Mutating a nanobody against a Spirochaetaceae PAS fold-4 protein

The starting design is a 114-residue nanobody that settles into no dependable position on its target, a PAS fold-4 domain-containing protein from Spirochaetaceae. The structures and binding effects described here, however plausible, are computed and not measured.

Target sequence: MDMSSDLQNEIVHVLQEENTIVFIMSHTGEYLSLLGGTNRALYSDGSVLIGKSYPDVLIKEKADYFQSLLEKVVRTEQALEIEYELSSSDFIEQMTEGPSSIQRFKGNLYPLEIDPADIQHKVVWVVHNITDKKNKPKRIPD

Starting design: QVQLVESGGGLVQAEGSLRLSCLVSGDISGVYLMGWYRQAPGKQREFVARIILGVLTDYADSVRGRFTISKDNSKKTLYLQMGSLQPEDTAVYYCRLRSNDAYWGQGTQVTVSS

Backbone model:
């Protein structure tokens, strides 16, 4: 009996019910796929991002920052944990679904190993919404 | 420390099946990738199948549809079910776990005769 099928279904359900969205990113900052992030109190609709890259979506400062994190993860081949904020003013196009206030996120970035048949490095970017209404962050964490 | 012990390799005729097992011991906190790689004589080690974050499965194109990766958390075992085996699948198969450290098993030989 393949136990993984039942466990996989439960984990997918937990991801959808928790404050989590998972992106697969190219090393050049393209959104390749996503999982989760269906709670609109916490996230905009991430499916509109698929096929776009950071400069198409985010203002230059944020796009450059996120790209630098991908480059670091690919170069070092080490996972990276970060915290950051996003608001509607960080996006080039105004998102009409999802939260309207500043949101705080924890990001865990994981490098995927290069497949010899696929020369494109990929990064798994796990996003947790950690917004705390009592204790707003004052600056972008390292 | 993490230890990985592969088993289930052997000699099989083309079109046959094998199931590889990788018994995992030790502290796997922080492991985000569990997978199988293989190395044929004279070739570089290549990716076969992996589970990312315990939920996302990914396969090399050469094995997609023929191989299935799975895990049994209660037995601390990663599996590779290999079907429709062909001579080009002949290789040493390695179990791998990845956190910030990378862990490899010692490998198990799979030989597919024509």
């Amino acid at each position: 009996m393949d136990m993984s099928s039942d466990l996989q279904n439960e984990i997918v359900h937990v991801l959808q019910e928790e404050n989590t969205i998972v992106f697969i990113m190219s090393h050049t900052g393209e959104y390749l796929s996503l999982l989760g992030g269906t709670n609109r109190a916490l996230y905009s609709d991430g499916s509109v991002l698929i096929g776009k890259s950071y400069p198409d979506v985010l203002i230059k400062e944020k796009a450059d920052y996120f790209q630098s994190l991908l480059e670091k993860v690919v170069r070092t081949e080490q996972a990276l944990e970060i915290e950051y904020e996003l608001s509607s003013s960080d996006f080039i196009e105004q998102m009409t679904e999802g939260p309207s206030s500043i949101q705080r996120f924890k990001g865990n970035l994981y490098p995927l190993e290069i497949d010899p048949a696929d020369i494109q490095h990929k990064v798994v970017w796990v996003v947790h919404n950690i917004t705390d209404k009592k204790n707003k962050p004052k600056r972008i964490p390292d | 420390q993490v230890q990985l012990v592969e088993s289930g390799g052997g000699l099989v005729q083309a079109e046959g099946s094998l199931r590889l097992s990788c018994l995992v011991s030790g502290d796997i906190s922080g492991v985000y990738l569990m997978g199988w790689y293989r190395q044929a004589p004279g070739k570089q080690r290549e990716f076969v199948a992996r589970i990312i974050l315990g939920v996302l499965t990914d396969y090399a194109d050469s094995v997609r549809g023929r191989f299935t990766i799975s895990k049994d958390n209660s037995k601390k075992t990663l599996y590779l079910q290999m079907g429709s085996l062909q001579p080009e699948d002949t290789a040493v198969y390695y179990c791998r776990l990845r956190s910030n450290d990378a862990y490899w098993g010692q490998g198990t030989q799979v030989t597919v005769s024509s």

Residues are numbered sequentially along each chain, not by an antibody scheme.

Round 1. The thing to know about R50I+G54P is that it leaves predicted binding about where it was. This CDR2 variant does find a position, with binder Ile50 against target Ile114 and binder Pro54 against target Ile11, Leu15 and Leu35. These hydrophobic contacts bring no net gain, so the starting sequence remains the working design.

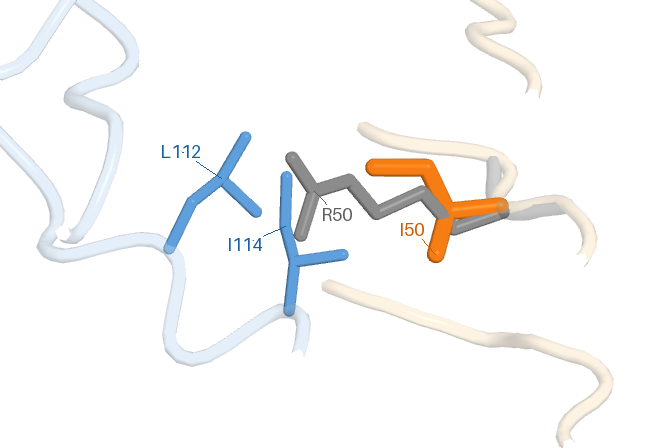
R50I near target Leu112 and Ile114, with the old binder laid onto the new pose, the old side chain gray, the new one orange and target residues blue. Throughout, dashed lines are the polar contacts of just the one model drawn; the text follows the consensus of the predictions, so the two can differ.

Round 2. With I52F, the binder is expected to bind less tightly. A branched aliphatic side chain in CDR2 becomes a larger aromatic one. Neither version docks reliably, so contacts cannot explain the loss.

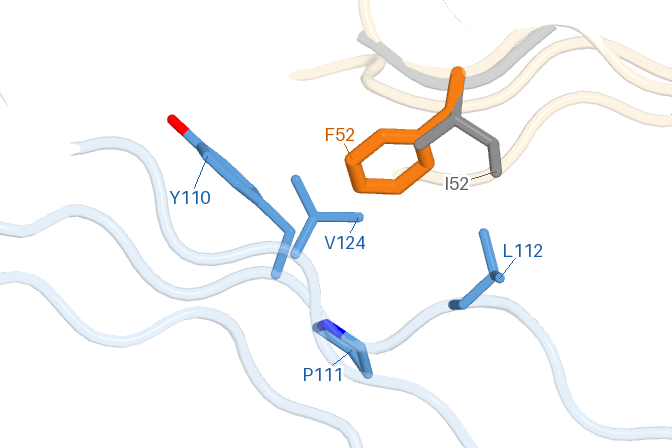
I52F with target Tyr110, Pro111, Leu112 and Val124, the old binder overlaid on the new pose.

Round 3. The entry for L33F lists its predicted effect on binding as unfavorable. Extra hydrophobic bulk at this CDR1 position leaves the binder without a settled placement, and there is no interface to interpret.

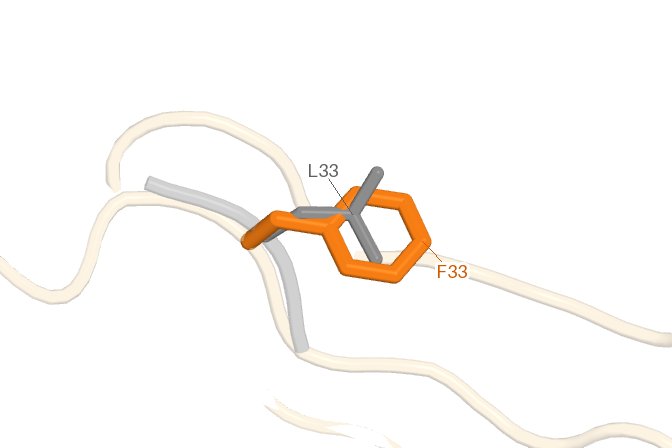
L33F, the old binder overlaid on the new pose, with no target residue near enough to draw.

Round 4. The N100H variant, modelled with the target, is seemingly a weaker binder. An imidazole ring replaces a small amide in CDR3. The placement is uncertain before and after, which leaves the cause open.

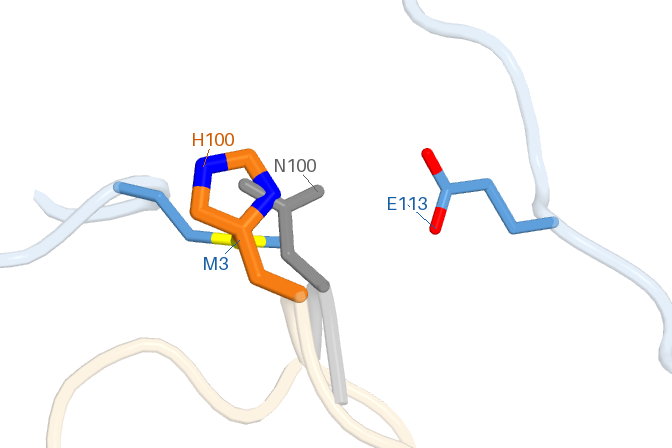
N100H with target Met3 and Glu113, the old binder overlaid on the new pose.

Round 5. The R98S variant, built from the working design, is predicted to be the weaker binder of the two. CDR3 gives up a long, positively charged side chain, but no reliable contacts show what that costs. The working design is still the starting sequence.

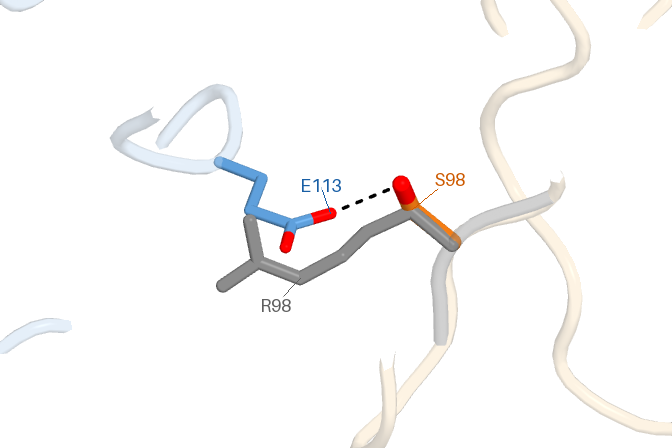
R98S with target Glu113, the old binder overlaid on the new pose.

Round 6. When it comes to Y32W, predicted binding improves. The previously unsettled binder takes a defined position, with Trp32 of CDR1 lying against target Ala79, Tyr110 and Pro111 and hydrogen bonding to the Pro111 backbone. The indole probably suits this patch because it combines a broad nonpolar face with an NH donor. Y32W enters the working design.

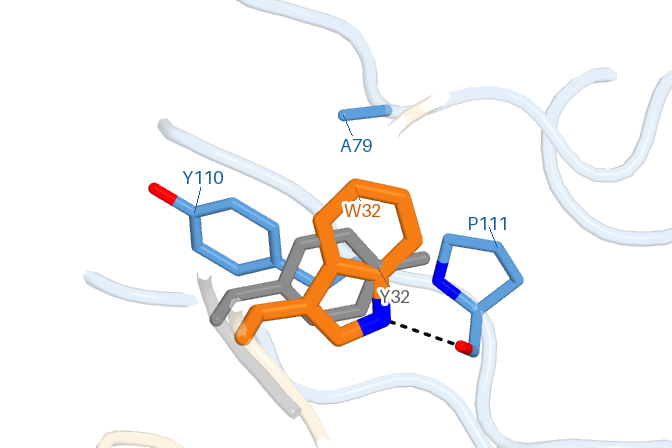
Y32W with target Ala79, Tyr110 and Pro111.

Round 7. The thing to know about L53F is that it greatly weakens the predicted interaction. Leu53 in CDR2 rests against target Tyr110, whereas the Phe53 variant loses its defined placement. A rigid ring may not fit the space that leucine occupies, and Leu53 stays.

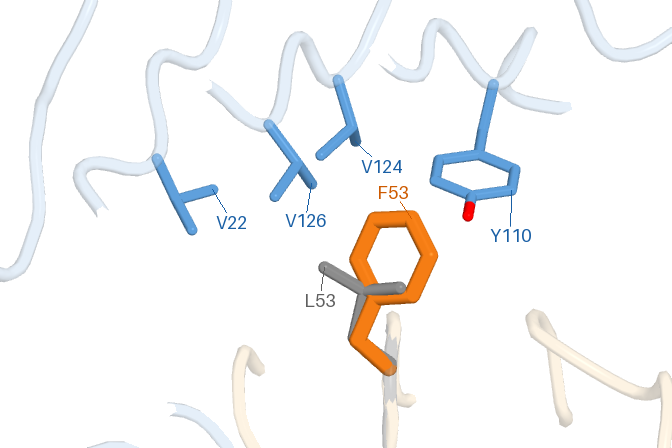
L53F with target Val22, Tyr110, Val124 and Val126, the variant overlaid on the earlier design's pose.

Round 8. With R98N, the binder is expected to bind far less tightly. Arg98 in CDR3 touches target Glu77, hydrogen bonds to its backbone and forms a salt bridge with target Glu113. With asparagine, no reliable complex remains. Like serine in round 5, it lacks the reach and charge that this acidic site appears to need, so Arg98 is retained.

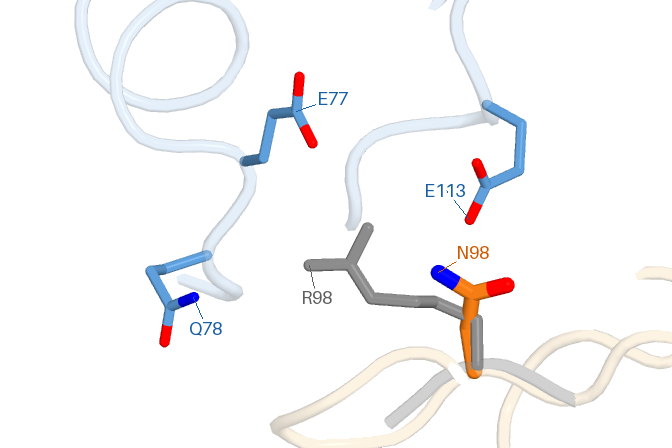
R98N with target Glu77, Gln78 and Glu113.

Round 9. For W32N, the computed effect on binding is strongly unfavorable. The ring that covers target Ala79, Tyr110 and Pro111 is gone, and the docking becomes uncertain. Asparagine and the original tyrosine can both donate hydrogen bonds, which suggests that tryptophan's size and shape matter here.

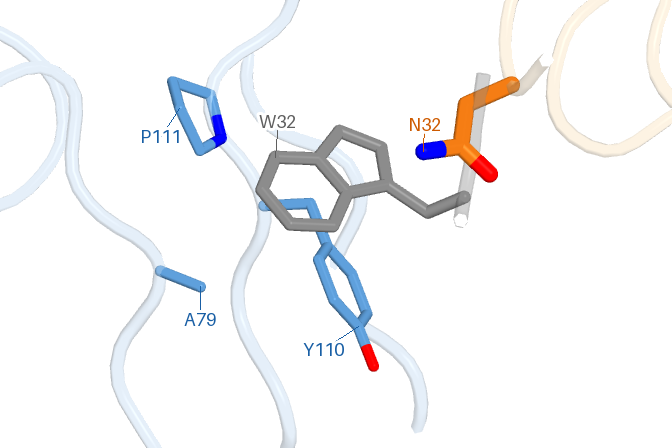
W32N with target Ala79, Tyr110 and Pro111.

Round 10. The V55M variant, modelled in the complex, seems about the same as a binder. Val55 in CDR2 touches Ile11 on a target helix, and the longer methionine reaches target Leu15 as well. The cost of ordering a flexible side chain may offset the added contact. The working design keeps Val55.

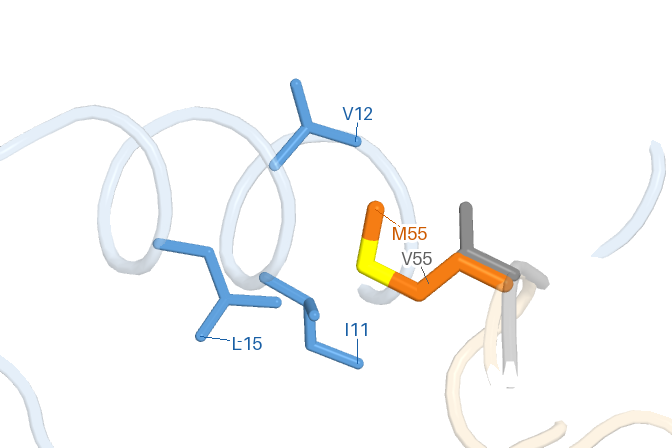
V55M with target Ile11, Val12 and Leu15, the old binder overlaid on the new pose.

Round 11. Built from the working design, N100D is predicted to be the weaker binder. Binder Asn100 lies against target Gln78 and hydrogen bonds to the backbone of target Ala79, while Asp100 makes only a bond from its own backbone to Gln78. Losing the amide donor, or bringing negative charge near target Glu77, could account for this. Asn100 stays.

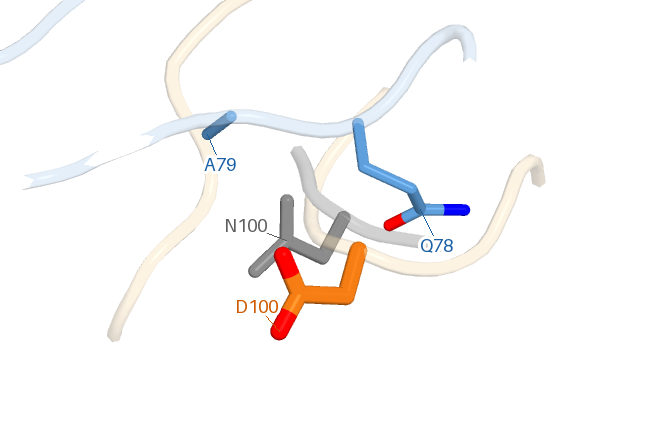
N100D with target Gln78 and Ala79.

Round 12. As for L33K+L56F, predicted binding gets much worse. Beforehand, Leu33 in CDR1 grazes target Leu112, and Leu56 in CDR2 sits against target Ile11 and Leu35. Afterwards the binder has no dependable placement. The new charge, the larger ring or both could be responsible, and neither is kept.

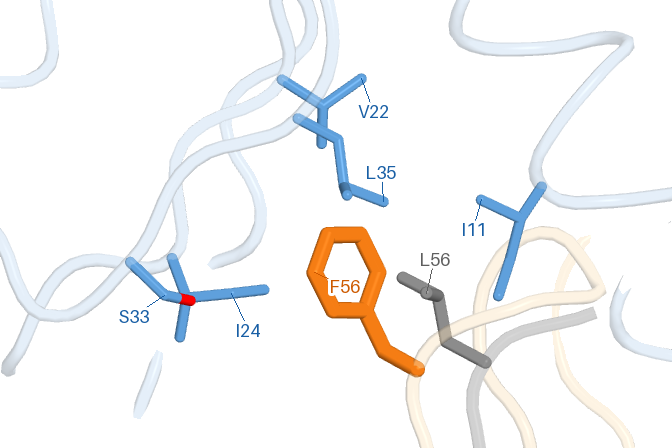
L56F with target Ile11, Val22, Ile24, Ser33 and Leu35.

Round 13. The thing to know about L33E is that it strengthens the modelled interaction. Where leucine only brushes target Leu112, binder Glu33 lies against it and hydrogen bonds to the backbone of target Glu113. Its methylene groups likely supply the nonpolar contact while its carboxylate accepts a bond from a backbone NH, a role open to an acid even beside an acidic residue. L33E joins Y32W in the working design.

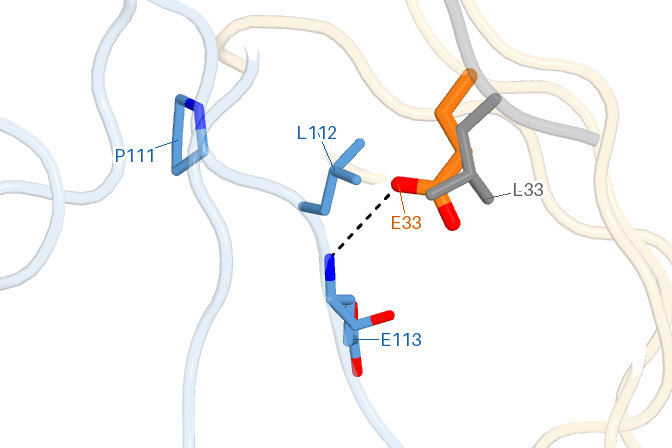
L33E with target Pro111, Leu112 and Glu113.

Round 14. With R96I, the binder is expected to hold the target less tightly. Arg96 in CDR3 forms a salt bridge with target Glu113, whereas Ile96 finds no lasting contact and the binder docks differently. The loss of a polar partner for Glu113 is a plausible cause, and the mutation is dropped.

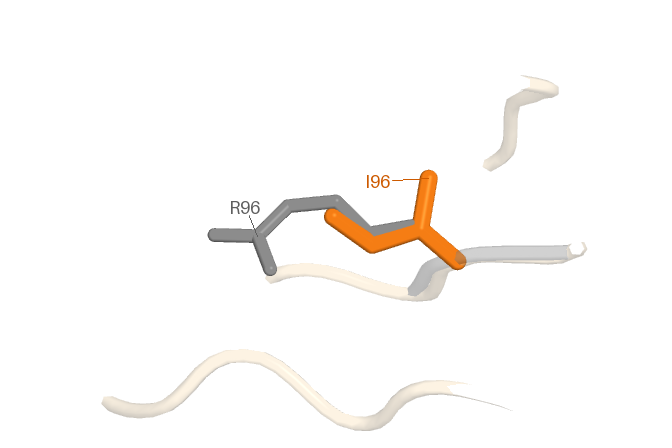
R96I, the old binder overlaid on the new pose, with no target residue near enough to draw.

Round 15. The entry for G30N+R96H lists its predicted effect on binding as favorable. Binder His96 replaces the salt bridge to target Glu113 with a hydrogen bond and close contact. In CDR1, Asn30 just reaches target Ser5, where glycine has no consistent partner. Elsewhere, binder Val24 and Ile28 now meet target Met3, and the backbone of binder Val31 hydrogen bonds to Ser5. Engaging the target's N-terminus may contribute, but the gain cannot be assigned to either mutation alone. Both enter the working design.

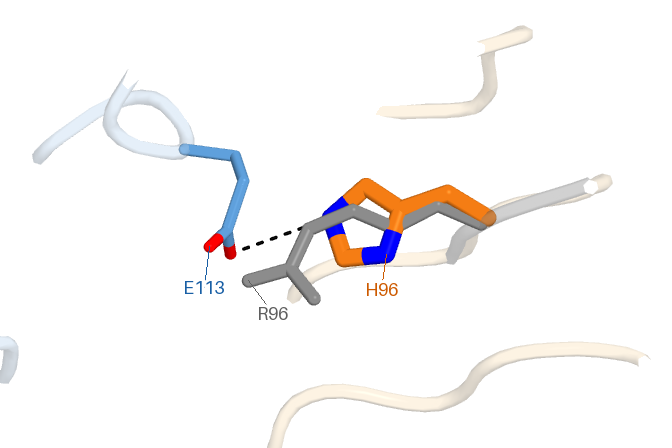
R96H with target Glu113, the old binder overlaid on the new pose.

Round 16. The I52L+N100D variant, modelled with the target, appears to be a far weaker binder. In the working design, Ile52 contacts target Leu112 and Val124, and Asn100 hydrogen bonds with target Gln78 and Ala79. The variant no longer docks reliably. N100D is already unfavorable alone in round 11, and altered branching at position 52 may add to that, though its share is unknown. Neither is carried forward.

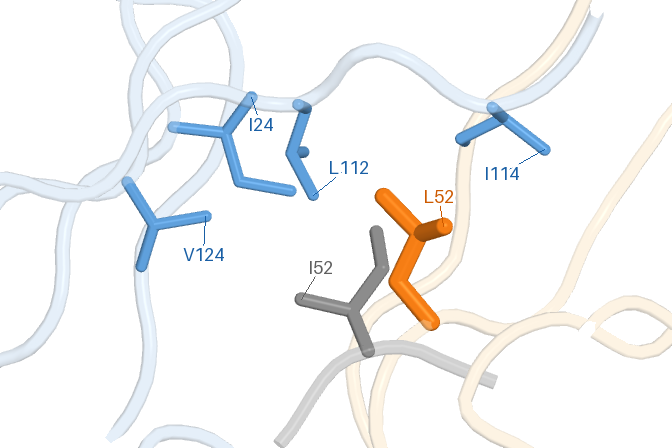
I52L with target Ile24, Leu112, Ile114 and Val124.

Round 17. When it comes to E33L, predicted binding gets much worse. The restored leucine still touches target Leu112, but its side chain cannot bond to the backbone of target Glu113. The binder shifts, and its Val24, Ile28 and Val31 lose their hold on target Met3 and Ser5. This suggests that Glu33 helps orient the wider interface, and it stays.

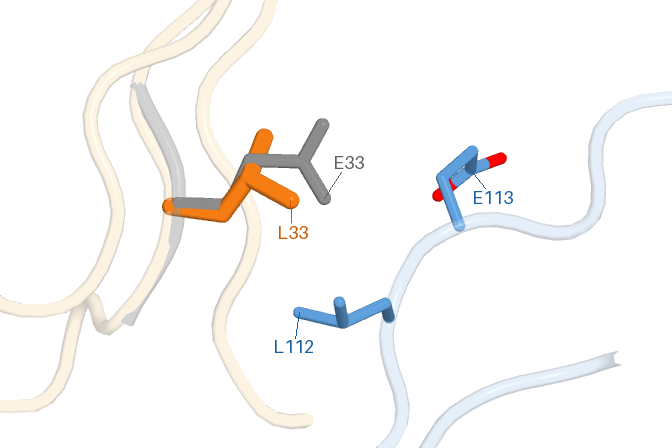
E33L with target Leu112 and Glu113, the old binder overlaid on the new pose.

The best design overall is that of round 15, carrying G30N+Y32W+L33E+R96H. It has a confidently modelled interface and is predicted to bind far better than the starting design.

Final design: QVQLVESGGGLVQAEGSLRLSCLVSGDISNVWEMGWYRQAPGKQREFVARIILGVLTDYADSVRGRFTISKDNSKKTLYLQMGSLQPEDTAVYYCHLRSNDAYWGQGTQVTVSS

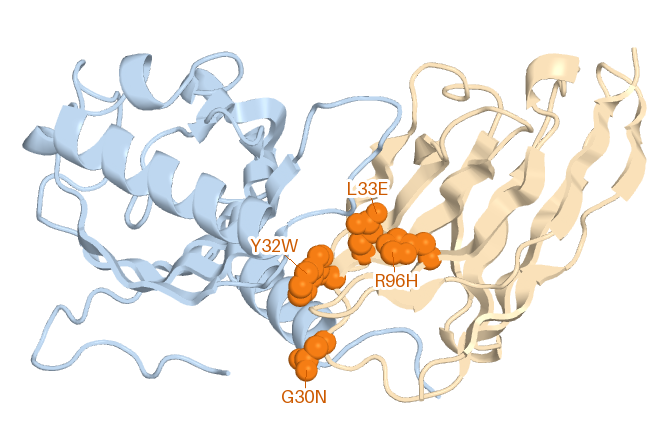
The whole final complex, with the target pale blue, the binder pale orange and the side chains that differ from the start shown as orange spheres.

Against this target, the predictions favor two anchors in CDR1. Tryptophan at binder position 32 covers target Ala79, Tyr110 and Pro111, and glutamate at 33 lies along target Leu112. Each pairs its surface contact with a hydrogen bond to the target backbone. Asn30 and His96 are supported as a pair, and come with added contact to the target's N-terminus.

In CDR3, the predictions favor polar side chains: a long cation, Arg98, for target Glu77 and Glu113, a hydrogen-bonding partner for Glu113 at position 96, and a neutral amide, Asn100, for target Gln78 and Ala79. In CDR2, they favor keeping aliphatic Ile52, Leu53 and Leu56 on the hydrophobic surface formed by target Leu7, Leu35, Tyr110, Leu112 and Val124. Binder Arg45 and Asp58 add salt bridges to target Glu113 and Lys122 respectively, though neither is tested by mutation.

The changes to avoid, on these predictions, are phenylalanine at binder position 52 or 53, a smaller side chain at 32 or 98, a purely hydrophobic one at 33 or 96, and aspartate or histidine at 100. Extra hydrophobic contact with the target helix around Ile11 and Leu15 brings no expected gain in the variants tried.